# Designing a nanobody against an AAA family ATPase

The target is an AAA family ATPase from Euryarchaeota.

Target sequence: MRILITGVPGTGKTCISKKVAETLNLAYLNIGEFARDNFDFPIEENEIIIDEEAVENKLVGIDNLVIDSHIPFKADIAIVLRCNPKILLERLKLRGYSKEKINDNLLSEILDYEIYATKELFDDKDIFEVISEDVNETIQQVLKIISGQGISLHKGNHYNFLTDDNILLIENL

Starting nanobody, numbered sequentially along the chain: EVQLVESGGGVVQPGGSLRLSCVASRINFKEAAMAWYRQTPGNQRDWLATITNFGLTRYADSVKGRFTVSRDNAKNTVYLQMNSLRPEDTALYYCRDLFRKYWGQGTLVTVSS

The predicted pose of the binder on its target:
Amino acid sequence: MRILITGVPGTGKTCISKKVAETLNLAYLNIGEFARDNFDFPIEENEIIIDEEAVENKLVGIDNLVIDSHIPFKADIAIVLRCNPKILLERLKLRGYSKEKINDNLLSEILDYEIYATKELFDDKDIFEVISEDVNETIQQVLKIISGQGISLHKGNHYNFLTDDNILLIENL
Amino acid sequence: EVQLVESGGGVVQPGGSLRLSCVASRINFKEAAMAWYRQTPGNQRDWLATITNFGLTRYADSVKGRFTVSRDNAKNTVYLQMNSLRPEDTALYYCRDLFRKYWGQGTLVTVSS
């Protein structure tokens, strides 16, 4: 069984993915780390430029893992972590990102970019959104989804962050 | 250099309709998230509507149900259909690529008796 945990930077993917993998006795795999360890991909503006097809080919036959990635990869189930844009902005500032990079990542969350990128690779029935504001609550919700419990609460596109207030948040950066 | 050119503004009576157009050049339009804003004198630009490259549309409460945003990727054009116009819709209307901080000159809409 493969589980994708995705979301924009700052949604807590790494913390959630590690704890879910530990609890379910699954391997943990961070795509960025895996790419650095197994490929010589170029780096632009301090980000590794991943050839997604090459990484997918390297993952063939690897199972029983939790994939931590902001880029969707093939799995049996996709968990898309969402974050209130006001909270996300503060988390992005702590990462030391440029103003432009903060703007782009915040807009990506506001405009639903991660959920729609995931839809290009997954059937809707296999995609679940989870708000990631309290780590312990998020872990419990993810575990319930994976066990087949409470999945109707997280199915589909539940969160609308494209609002006047959040647009003003972007405009004031 | 990116250029955004708004057109279709004019004078219309209350309850009337207008369709605004915005032609974009020197951007990757099919991948852009496009938005409409308006501005009255002495005020900030107000966000009105957005359309993403994957077809998601969203509207400010003040225009929801009266305004419709659409796009034509073959013409690098985003549209704003404005129905049931009110005097308070009188403003200078701008389009924008949301990932860019670029503004055109705008197109003036006047709603008056």
């Amino acid at each position: 069984m493969r589980i994708l945990i995705t979301g924009v930077p700052g949604t807590g993917k790494t913390c959630i993915s590690k704890k879910v993998a530990e609890t379910l006795n699954l391997a943990y795999l961070n795509i960025g780390e895996f790419a650095r360890d197994n490929f010589d991909f170029p780096i632009e503006e301090n980000e590794i430029i991943i050839d997604e097809e090459a990484v997918e080919n390297k993952l063939v036959g690897i199972d029983n893992l939790v994939i931590d990635s902001h880029i969707p990869f093939k799995a049996d189930i996709a968990i898309v972590l969402r974050c209130n844009p006001k909270i996300l902005l503060e988390r992005l500032k702590l990462r030391g990102y440029s103003k432009e990079k903060i703007n782009d990542n915040l807009l990506s969350e506001i405009l639903d970019y991660e959920i729609y990128a995931t839809k290009e690779l997954f059937d809707d029935k296999d995609i679940f959104e989870v708000i990631s504001e309290d780590v312990n609550e998020t872990i419990q919700q993810v575990l319930k989804i994976i066990s087949g419990q409470g999945i109707s609460l997280h199915k589909g596109n539940h969160y609308n962050f494209l609002t006047d207030d959040n647009i003003l948040l972007i405009e004031n950066l | 250099e990116v250029q955004l050119v708004e057109s279709g503004g004019g004078v219309v009576q209350p309850g009337g309709s207008l369709r605004l157009s915005c032609v974009a050049s020197r951007i990757n339009f099919k991948e852009a998230a496009m938005a409409w804003y308006r501005q009255t004198p002495g005020n900030q630009r107000d966000w009105l509507a957005t359309i993403t490259n994957f077809g998601l549309t969203r509207y400010a409460d003040s225009v929801k149900g009266r305004f419709t945003v659409s796009r034509d990727n073959a013409k690098n054009t985003v549209y704003l259909q404005m129905n049931s116009l009110r005097p308070e819709d009188t403003a200078l209307y701008y389009c924008r690529d949301l990932f860019r901080k670029y503004w055109g000159q705008g197109t003036l809409v006047t709603v008056s008796s």

Every structure and every verdict on binding here comes from computation, with no experimental measurement behind it.

## The CDR2 and CDR3 loops

What happens when the nanobody gains two charged residues, through p.Asn53Glu + p.Phe99Arg? Predicted binding is stronger. In CDR3, Phe99 lay against target Asp104, Leu107, Leu111 and Tyr113, whereas Arg99 hydrogen-bonds to target Ser108 and the backbone of Asp104. Arginine's long reach and hydrogen-bond donors plausibly suit these polar groups on a helix. In CDR2, Glu53 rests against target Tyr113, to which Asn53 had hydrogen-bonded. The binder's Phe54 also picks up target Ala117 and Glu120, while its Leu98 loses target Leu111.

Neither change can claim the credit alone. Both are kept, and this variant becomes the running best, from which new variants are made and against which they are judged until another replaces it.

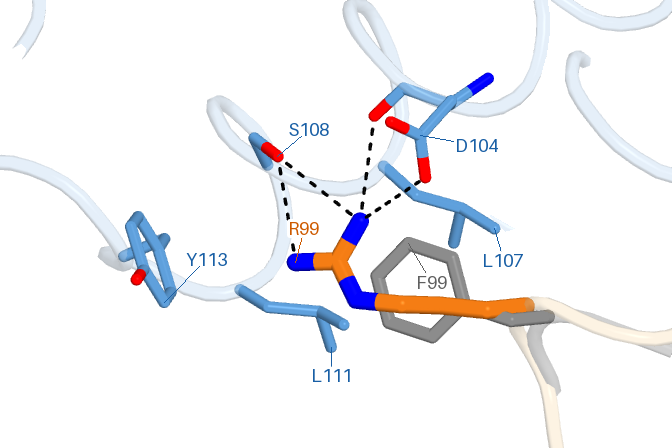
The p.Phe99Arg change near target Asp104, Leu107, Ser108, Leu111 and Tyr113, with the old side chain in gray, the new one in orange and target residues in blue. Throughout, dashed lines are the polar contacts of just the one model drawn; the text goes by what most predictions agree on, which may be fewer bonds.

How does an aromatic ring fare in CDR2, with p.Leu56Phe? Predicted affinity is far lower. Leu56 touches both Asp112 and Tyr116 of the target, but Phe56 keeps only the tyrosine. A broad, rigid ring may fit this spot less easily than leucine does.

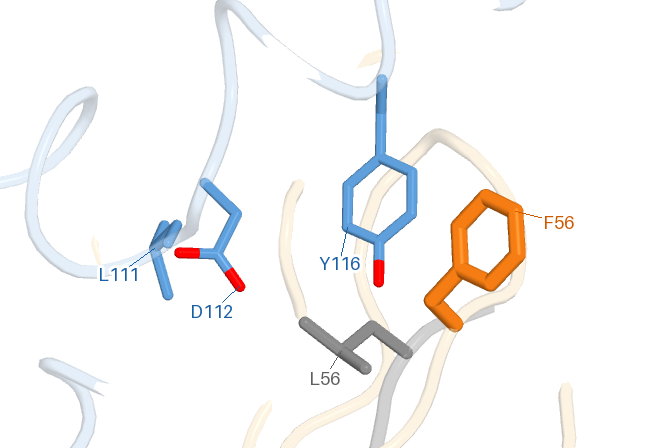
The p.Leu56Phe change beside target Leu111, Asp112 and Tyr116.

What about a smaller side chain there, p.Leu56Val? Predicted binding is about the same, and leucine stays. Valine also keeps target Tyr116 and gives up Asp112. Losing the aspartate contact is therefore unlikely to explain phenylalanine's result, and bulk or shape is the better suspect.

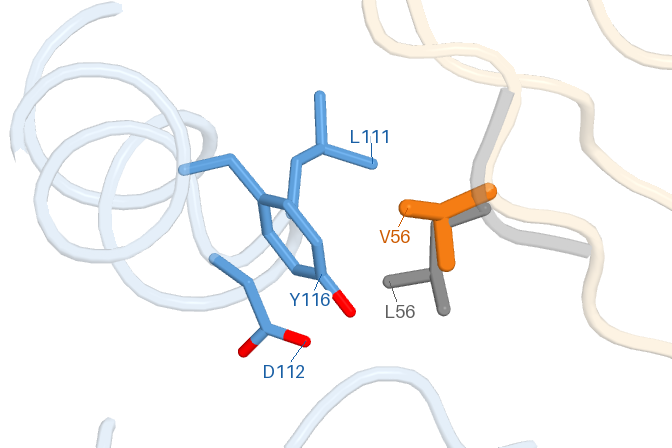
The p.Leu56Val change beside target Leu111, Asp112 and Tyr116.

Can CDR3 do without a side chain, as in p.Leu98Gly? The change is expected to hurt badly. Leu98 sits against target Leu107, and with glycine the nanobody has no reliable predicted placement on the target. Glycine removes a hydrophobic contact and makes the backbone more flexible, and either could be responsible.

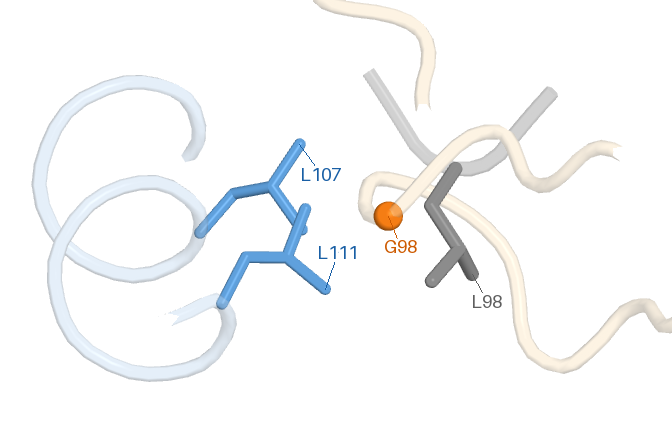
The p.Leu98Gly change near target Leu107 and Leu111.

What if two arginines become neutral, with p.Arg58Gln + p.Arg100Met? Predicted affinity is lower. In CDR2, Arg58 hydrogen-bonds to target Asn160 and leans on both that residue and Leu162. Gln58 keeps the bond and the leucine contact but no longer packs against the asparagine. Position 100, in CDR3, has no consistent partner before or after.

Elsewhere, the binder's Thr52, Glu53 and Phe54 lose target Leu111, Tyr113 and Ala117, respectively, although Arg99 gains target Leu107. CDR2 seems to sit less snugly, but we cannot say which change is the cause.

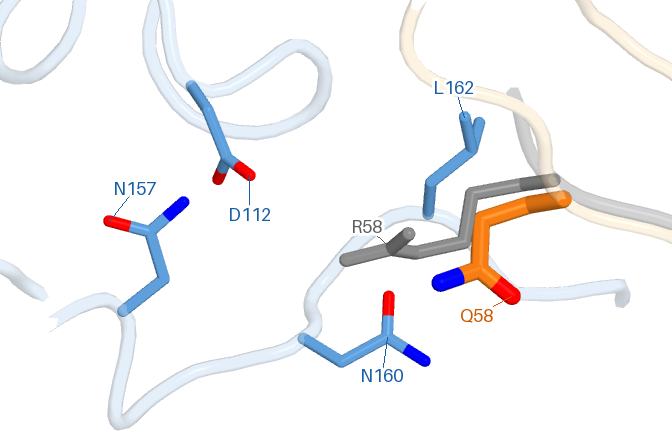
The p.Arg58Gln change near target Asn157, Asn160 and Leu162.

How does CDR3 respond to p.Arg99Pro + p.Lys101Tyr? Predicted binding is much weaker, and the model cannot settle on an arrangement for the complex. Proline cannot supply Arg99's hydrogen bonds to target Asp104 and Ser108, and it constrains the backbone. That is a plausible cause, but Lys101, which only grazed target Asn103 and Ile170, changes too and may share the blame.

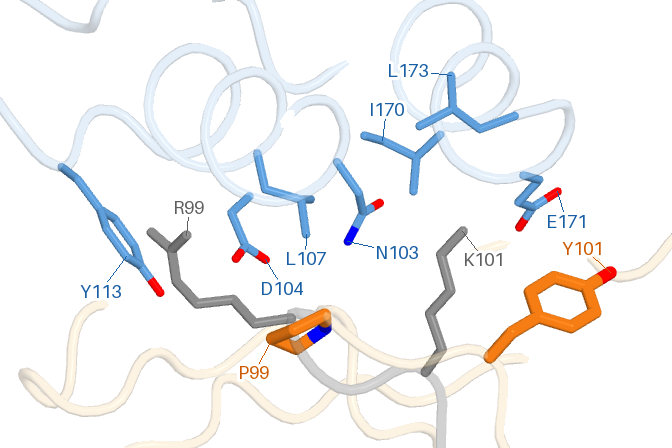
The p.Arg99Pro + p.Lys101Tyr changes, with target Asn103, Asp104, Leu107, Tyr113 and Ile170 among the residues shown.

## CDR2 along target Leu111, Tyr116 and Leu162

What does a more polar CDR2 bring, with p.Thr52Ser + p.Leu56Gln? Predicted affinity is essentially unchanged, so the running best stands. Serine lacks threonine's methyl group and loses its steady contact with target Leu111. Gln56 gives up target Asp112 but both touches and hydrogen-bonds to Tyr116, while the binder's Arg58 stops packing against target Asn160. The new bond may offset the lost packing, or each change may simply matter little.

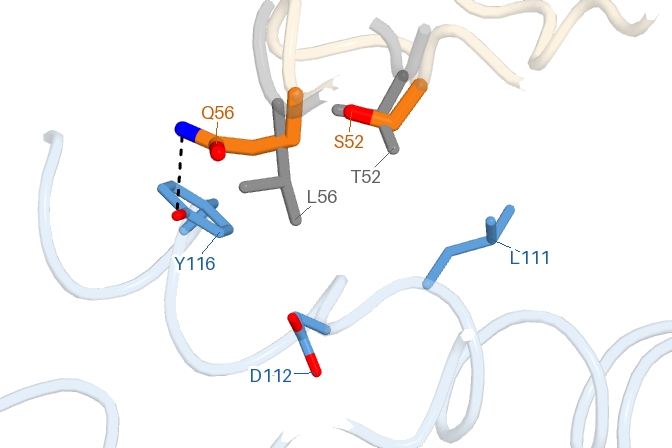
The p.Thr52Ser + p.Leu56Gln changes beside target Leu111, Asp112 and Tyr116.

Suppose phenylalanine returns with a partner, in p.Leu56Phe + p.Arg58Asn? The pair is expected to hurt. Phe56 again keeps target Tyr116 and loses Asp112. Asn58 retains the hydrogen bond to target Asn160, though not the packing against it, still touches Leu162 and adds a bond to that leucine's backbone. The binder's Arg99 gains target Leu107. The setback is milder than with phenylalanine alone, which suggests that Asn58 compensates in part.

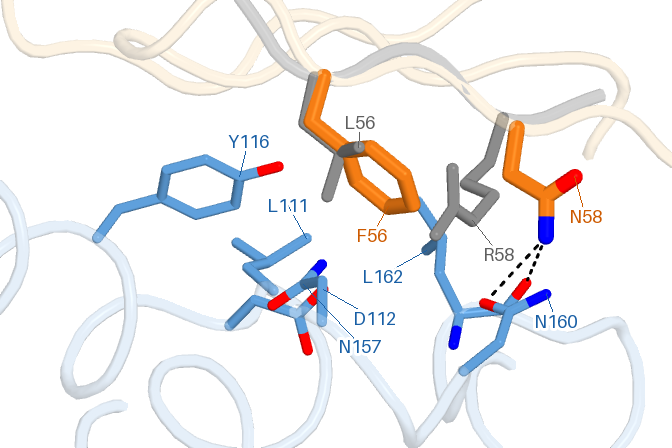
The p.Leu56Phe + p.Arg58Asn changes near target Asp112, Tyr116, Asn160 and Leu162.

What comes of making one position more hydrophobic and another more polar, with p.Thr52Ile + p.Leu56Asn? Predicted binding is weaker. Ile52 keeps target Leu111 and also reaches Tyr116. Asn56 touches that tyrosine without the hydrogen bond glutamine made, and loses target Asp112. In the framework, the binder's Trp47 parts from target Asp164. An added hydrophobic contact evidently guarantees nothing, though the effects of these two changes cannot be separated.

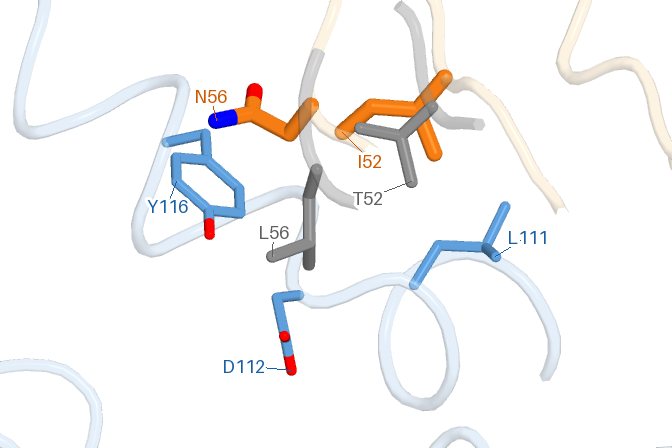
The p.Thr52Ile + p.Leu56Asn changes beside target Leu111, Asp112 and Tyr116.

## CDR3 and the neighboring CDR2 residues

What does p.Lys101Ile do at the edge of CDR3? It lowers predicted affinity sharply. Lys101 only brushes target Asn103 and Ile170, Ile101 has no lasting contact, and the binder's Arg99 even gains target Leu107. These contacts do not explain so large a drop. Lysine's charge or its effect on loop shape might matter, which is another reason not to blame proline alone for the earlier double change.

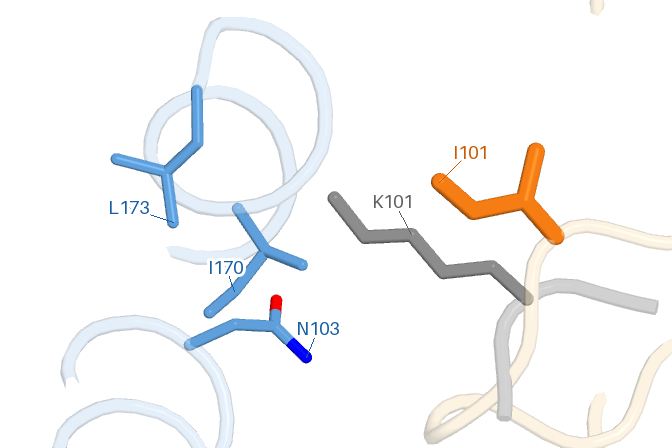
The p.Lys101Ile change near target Asn103, Ile170 and Leu173.

Can another hydrogen-bonding residue serve at position 99, with p.Arg99Asn? Predicted binding is far weaker, with no dependable docking arrangement. Asparagine is uncharged and much shorter, so it probably cannot reach target Ser108 and the Asp104 backbone as arginine does. Phenylalanine supported an interface here in the starting design, so size may count as well as polarity.

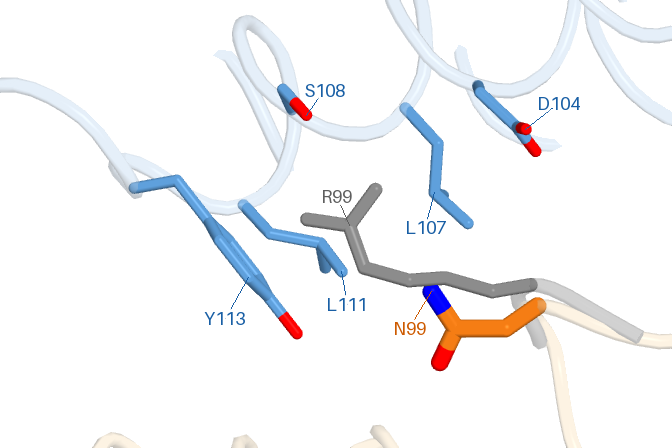
The p.Arg99Asn change near target Asp104, Leu107, Ser108, Leu111 and Tyr113.

What follows from changing both loops with p.Thr52Pro + p.Arg96Thr? The combination is expected to hurt greatly, and the complex can no longer be modelled with confidence. Thr52 touched target Leu111, and Arg96 in CDR3 formed a salt bridge with target Glu171. Threonine cannot replace that positive charge, while proline may distort CDR2. Either could account for the result.

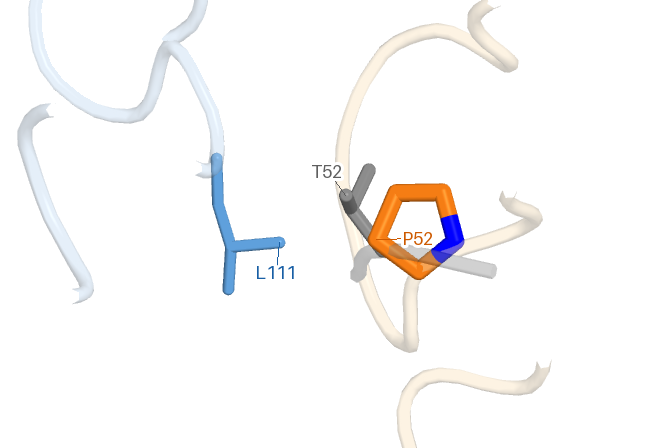
The p.Thr52Pro change beside target Leu111.

How does a ring with a hydroxyl group fare, in p.Leu56Tyr? Predicted affinity is lower. Like phenylalanine, tyrosine keeps target Tyr116 and loses Asp112. Its penalty is smaller, for reasons the contacts do not reveal, but both results suggest that aromatic side chains suit this position poorly.

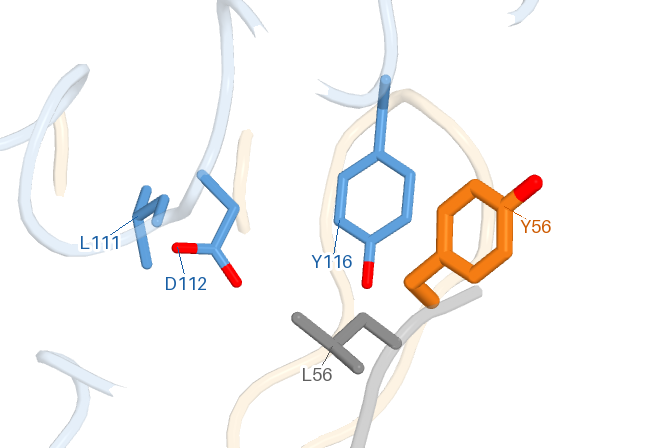
The p.Leu56Tyr change beside target Leu111, Asp112 and Tyr116.

What about trading a CDR2 ring for a positive charge, with p.Phe54Arg? Predicted binding weakens greatly, and no convincing placement emerges. Phe54 lies across target Tyr113, Tyr116, Ala117 and Glu120. Arginine could in principle pair with the glutamate, but the result suggests that a flat, hydrophobic ring against the tyrosines is worth more.

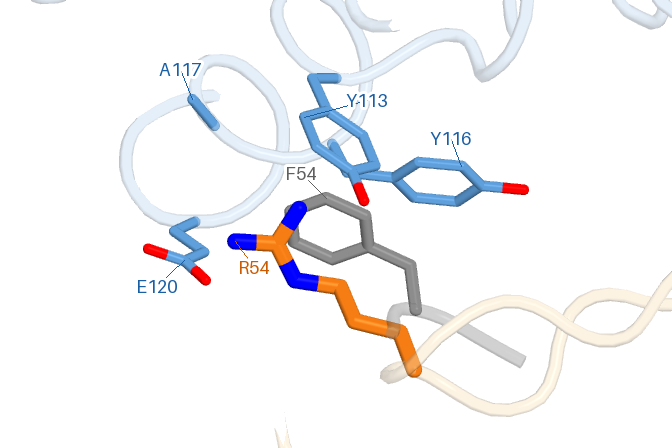
The p.Phe54Arg change beside target Tyr113, Tyr116, Ala117 and Glu120.

How do the target's leucines respond to p.Thr52Val + p.Leu98Glu? Predicted affinity is much lower, and the nanobody's position becomes uncertain. Valine is close in shape to Thr52, which touched target Leu111. Glutamate puts a charge where Leu98 met target Leu107. It is the likelier culprit, since glycine at 98 also fared badly, but valine's effect is not isolated.

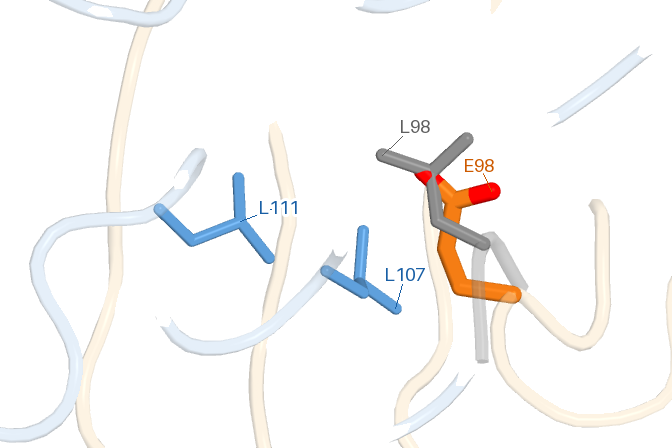
The p.Leu98Glu change near target Leu107 and Leu111.

What happens with a much larger residue at position 52, p.Thr52Tyr? It is expected to hurt severely, leaving no trustworthy model of the complex. Threonine fits against target Leu111, and a tyrosine ring may crowd that space. Among the replacements tried here, only small, polar serine appears in a variant that matches the running best.

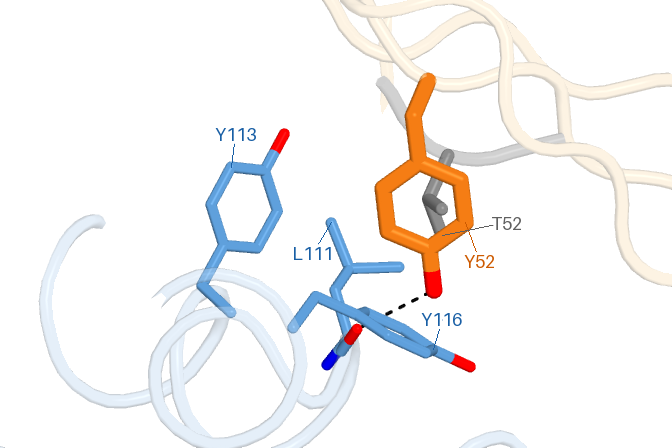
The p.Thr52Tyr change near target Leu111, Tyr113 and Tyr116.

## The framework end of CDR2

What does p.Thr57Ile do, one step along from Leu56? Predicted affinity is higher, and this variant becomes the running best. Neither threonine nor isoleucine holds a steady contact with the target, so the effect appears indirect. The binder's Tyr37 gains target Ile167, Glu53 hydrogen-bonds to target Tyr113, and Leu98 regains target Leu111, while Phe54 lets go of target Ala117 and Glu120. Isoleucine may alter how CDR2 sits and thereby shift the whole nanobody.

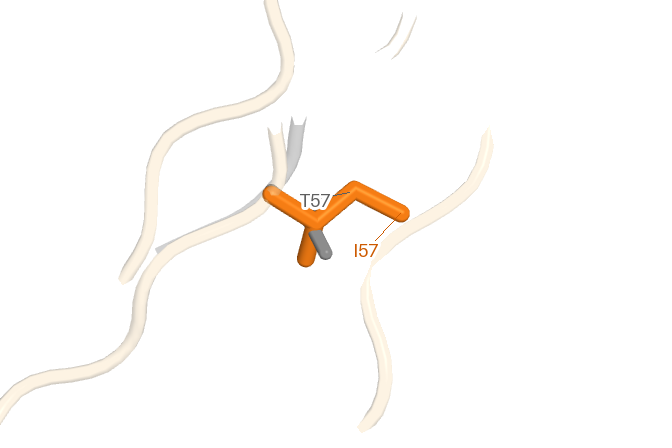
The p.Thr57Ile change, with no target residue near enough to be drawn.

With Ile57 in place, what comes of removing the next side chain, through p.Arg58Gly? Predicted binding is stronger, and the change is kept. Arg58 hydrogen-bonded to target Asn160 and rested on Leu162, whereas glycine only skims the leucine. The binder's framework Asp61 gains a backbone hydrogen bond with target Asp164, although this brings their negative charges close, and Tyr37 loses target Ile167.

Removing the long side chain may let the framework settle closer to the target. That would fit the partial compensation by the shorter Asn58, and the glutamine result is hard to weigh because position 100 changed with it.

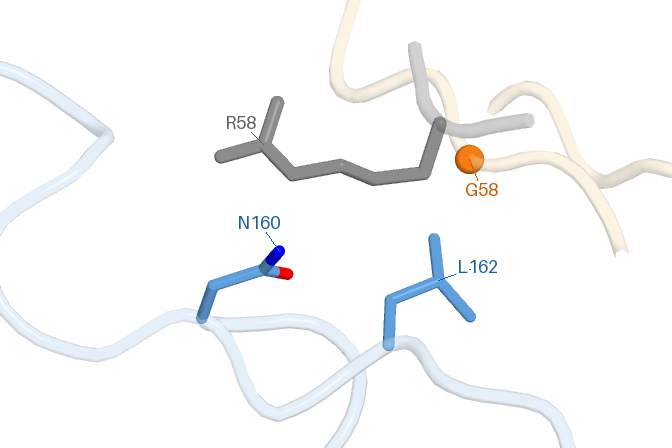
The p.Arg58Gly change near target Asn160 and Leu162.

## What this target wants from a binder

The best design overall carries p.Asn53Glu + p.Thr57Ile + p.Arg58Gly + p.Phe99Arg. Its predicted binding is far stronger than that of the starting nanobody, and its interface is modelled with confidence.

Final sequence: EVQLVESGGGVVQPGGSLRLSCVASRINFKEAAMAWYRQTPGNQRDWLATITEFGLIGYADSVKGRFTVSRDNAKNTVYLQMNSLRPEDTALYYCRDLRRKYWGQGTLVTVSS

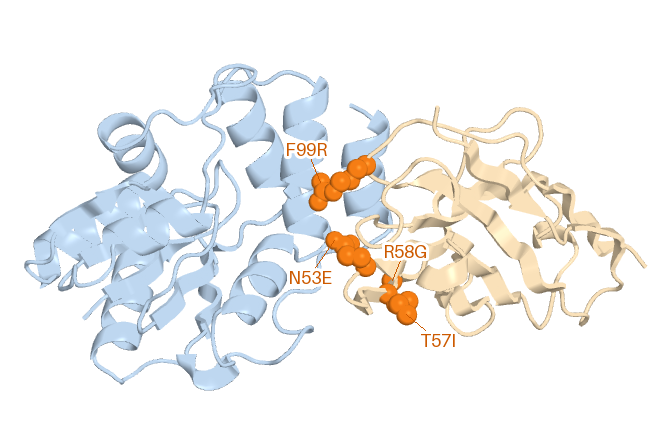
The whole final complex, with the target in pale blue, the binder in pale orange and the side chains that differ from the start as orange spheres.

In CDR2, the predictions favor an aromatic Phe54 against target Tyr113 and Tyr116, and a compact Thr52 on target Leu111. Glu53 hydrogen-bonds to target Tyr113, though its contribution is never isolated. Position 56 does well with leucine, which ends up against target Leu111, Asp112 and Leu162, and it tolerates valine. Isoleucine at 57 and then glycine at 58 are favored, apparently for how they seat the binder.

In CDR3, the predictions favor a long Arg99 that hydrogen-bonds to target Ser108 and the Asp104 backbone while lying along Leu107 and Tyr113. Hydrophobic Leu98 and charged Lys101 seem worth keeping, as may Arg96, although none is among the final model's steady contacts.

The rest of the interface comes from Thr50 on target Leu162 and from the framework: Trp47 covers target Leu162, Thr163, Asp164 and Ile167, Tyr37 hydrogen-bonds to target Glu171, and the Asp61 backbone bonds to target Asp164. These positions are never varied, so their preferences remain untested.

The predictions argue against aromatic rings at binder positions 52 and 56, arginine at 54, glycine at 98, asparagine at 99 and isoleucine at 101. Proline at 52 or 99 and glutamate at 98 are also suspect, though each appears only alongside another change.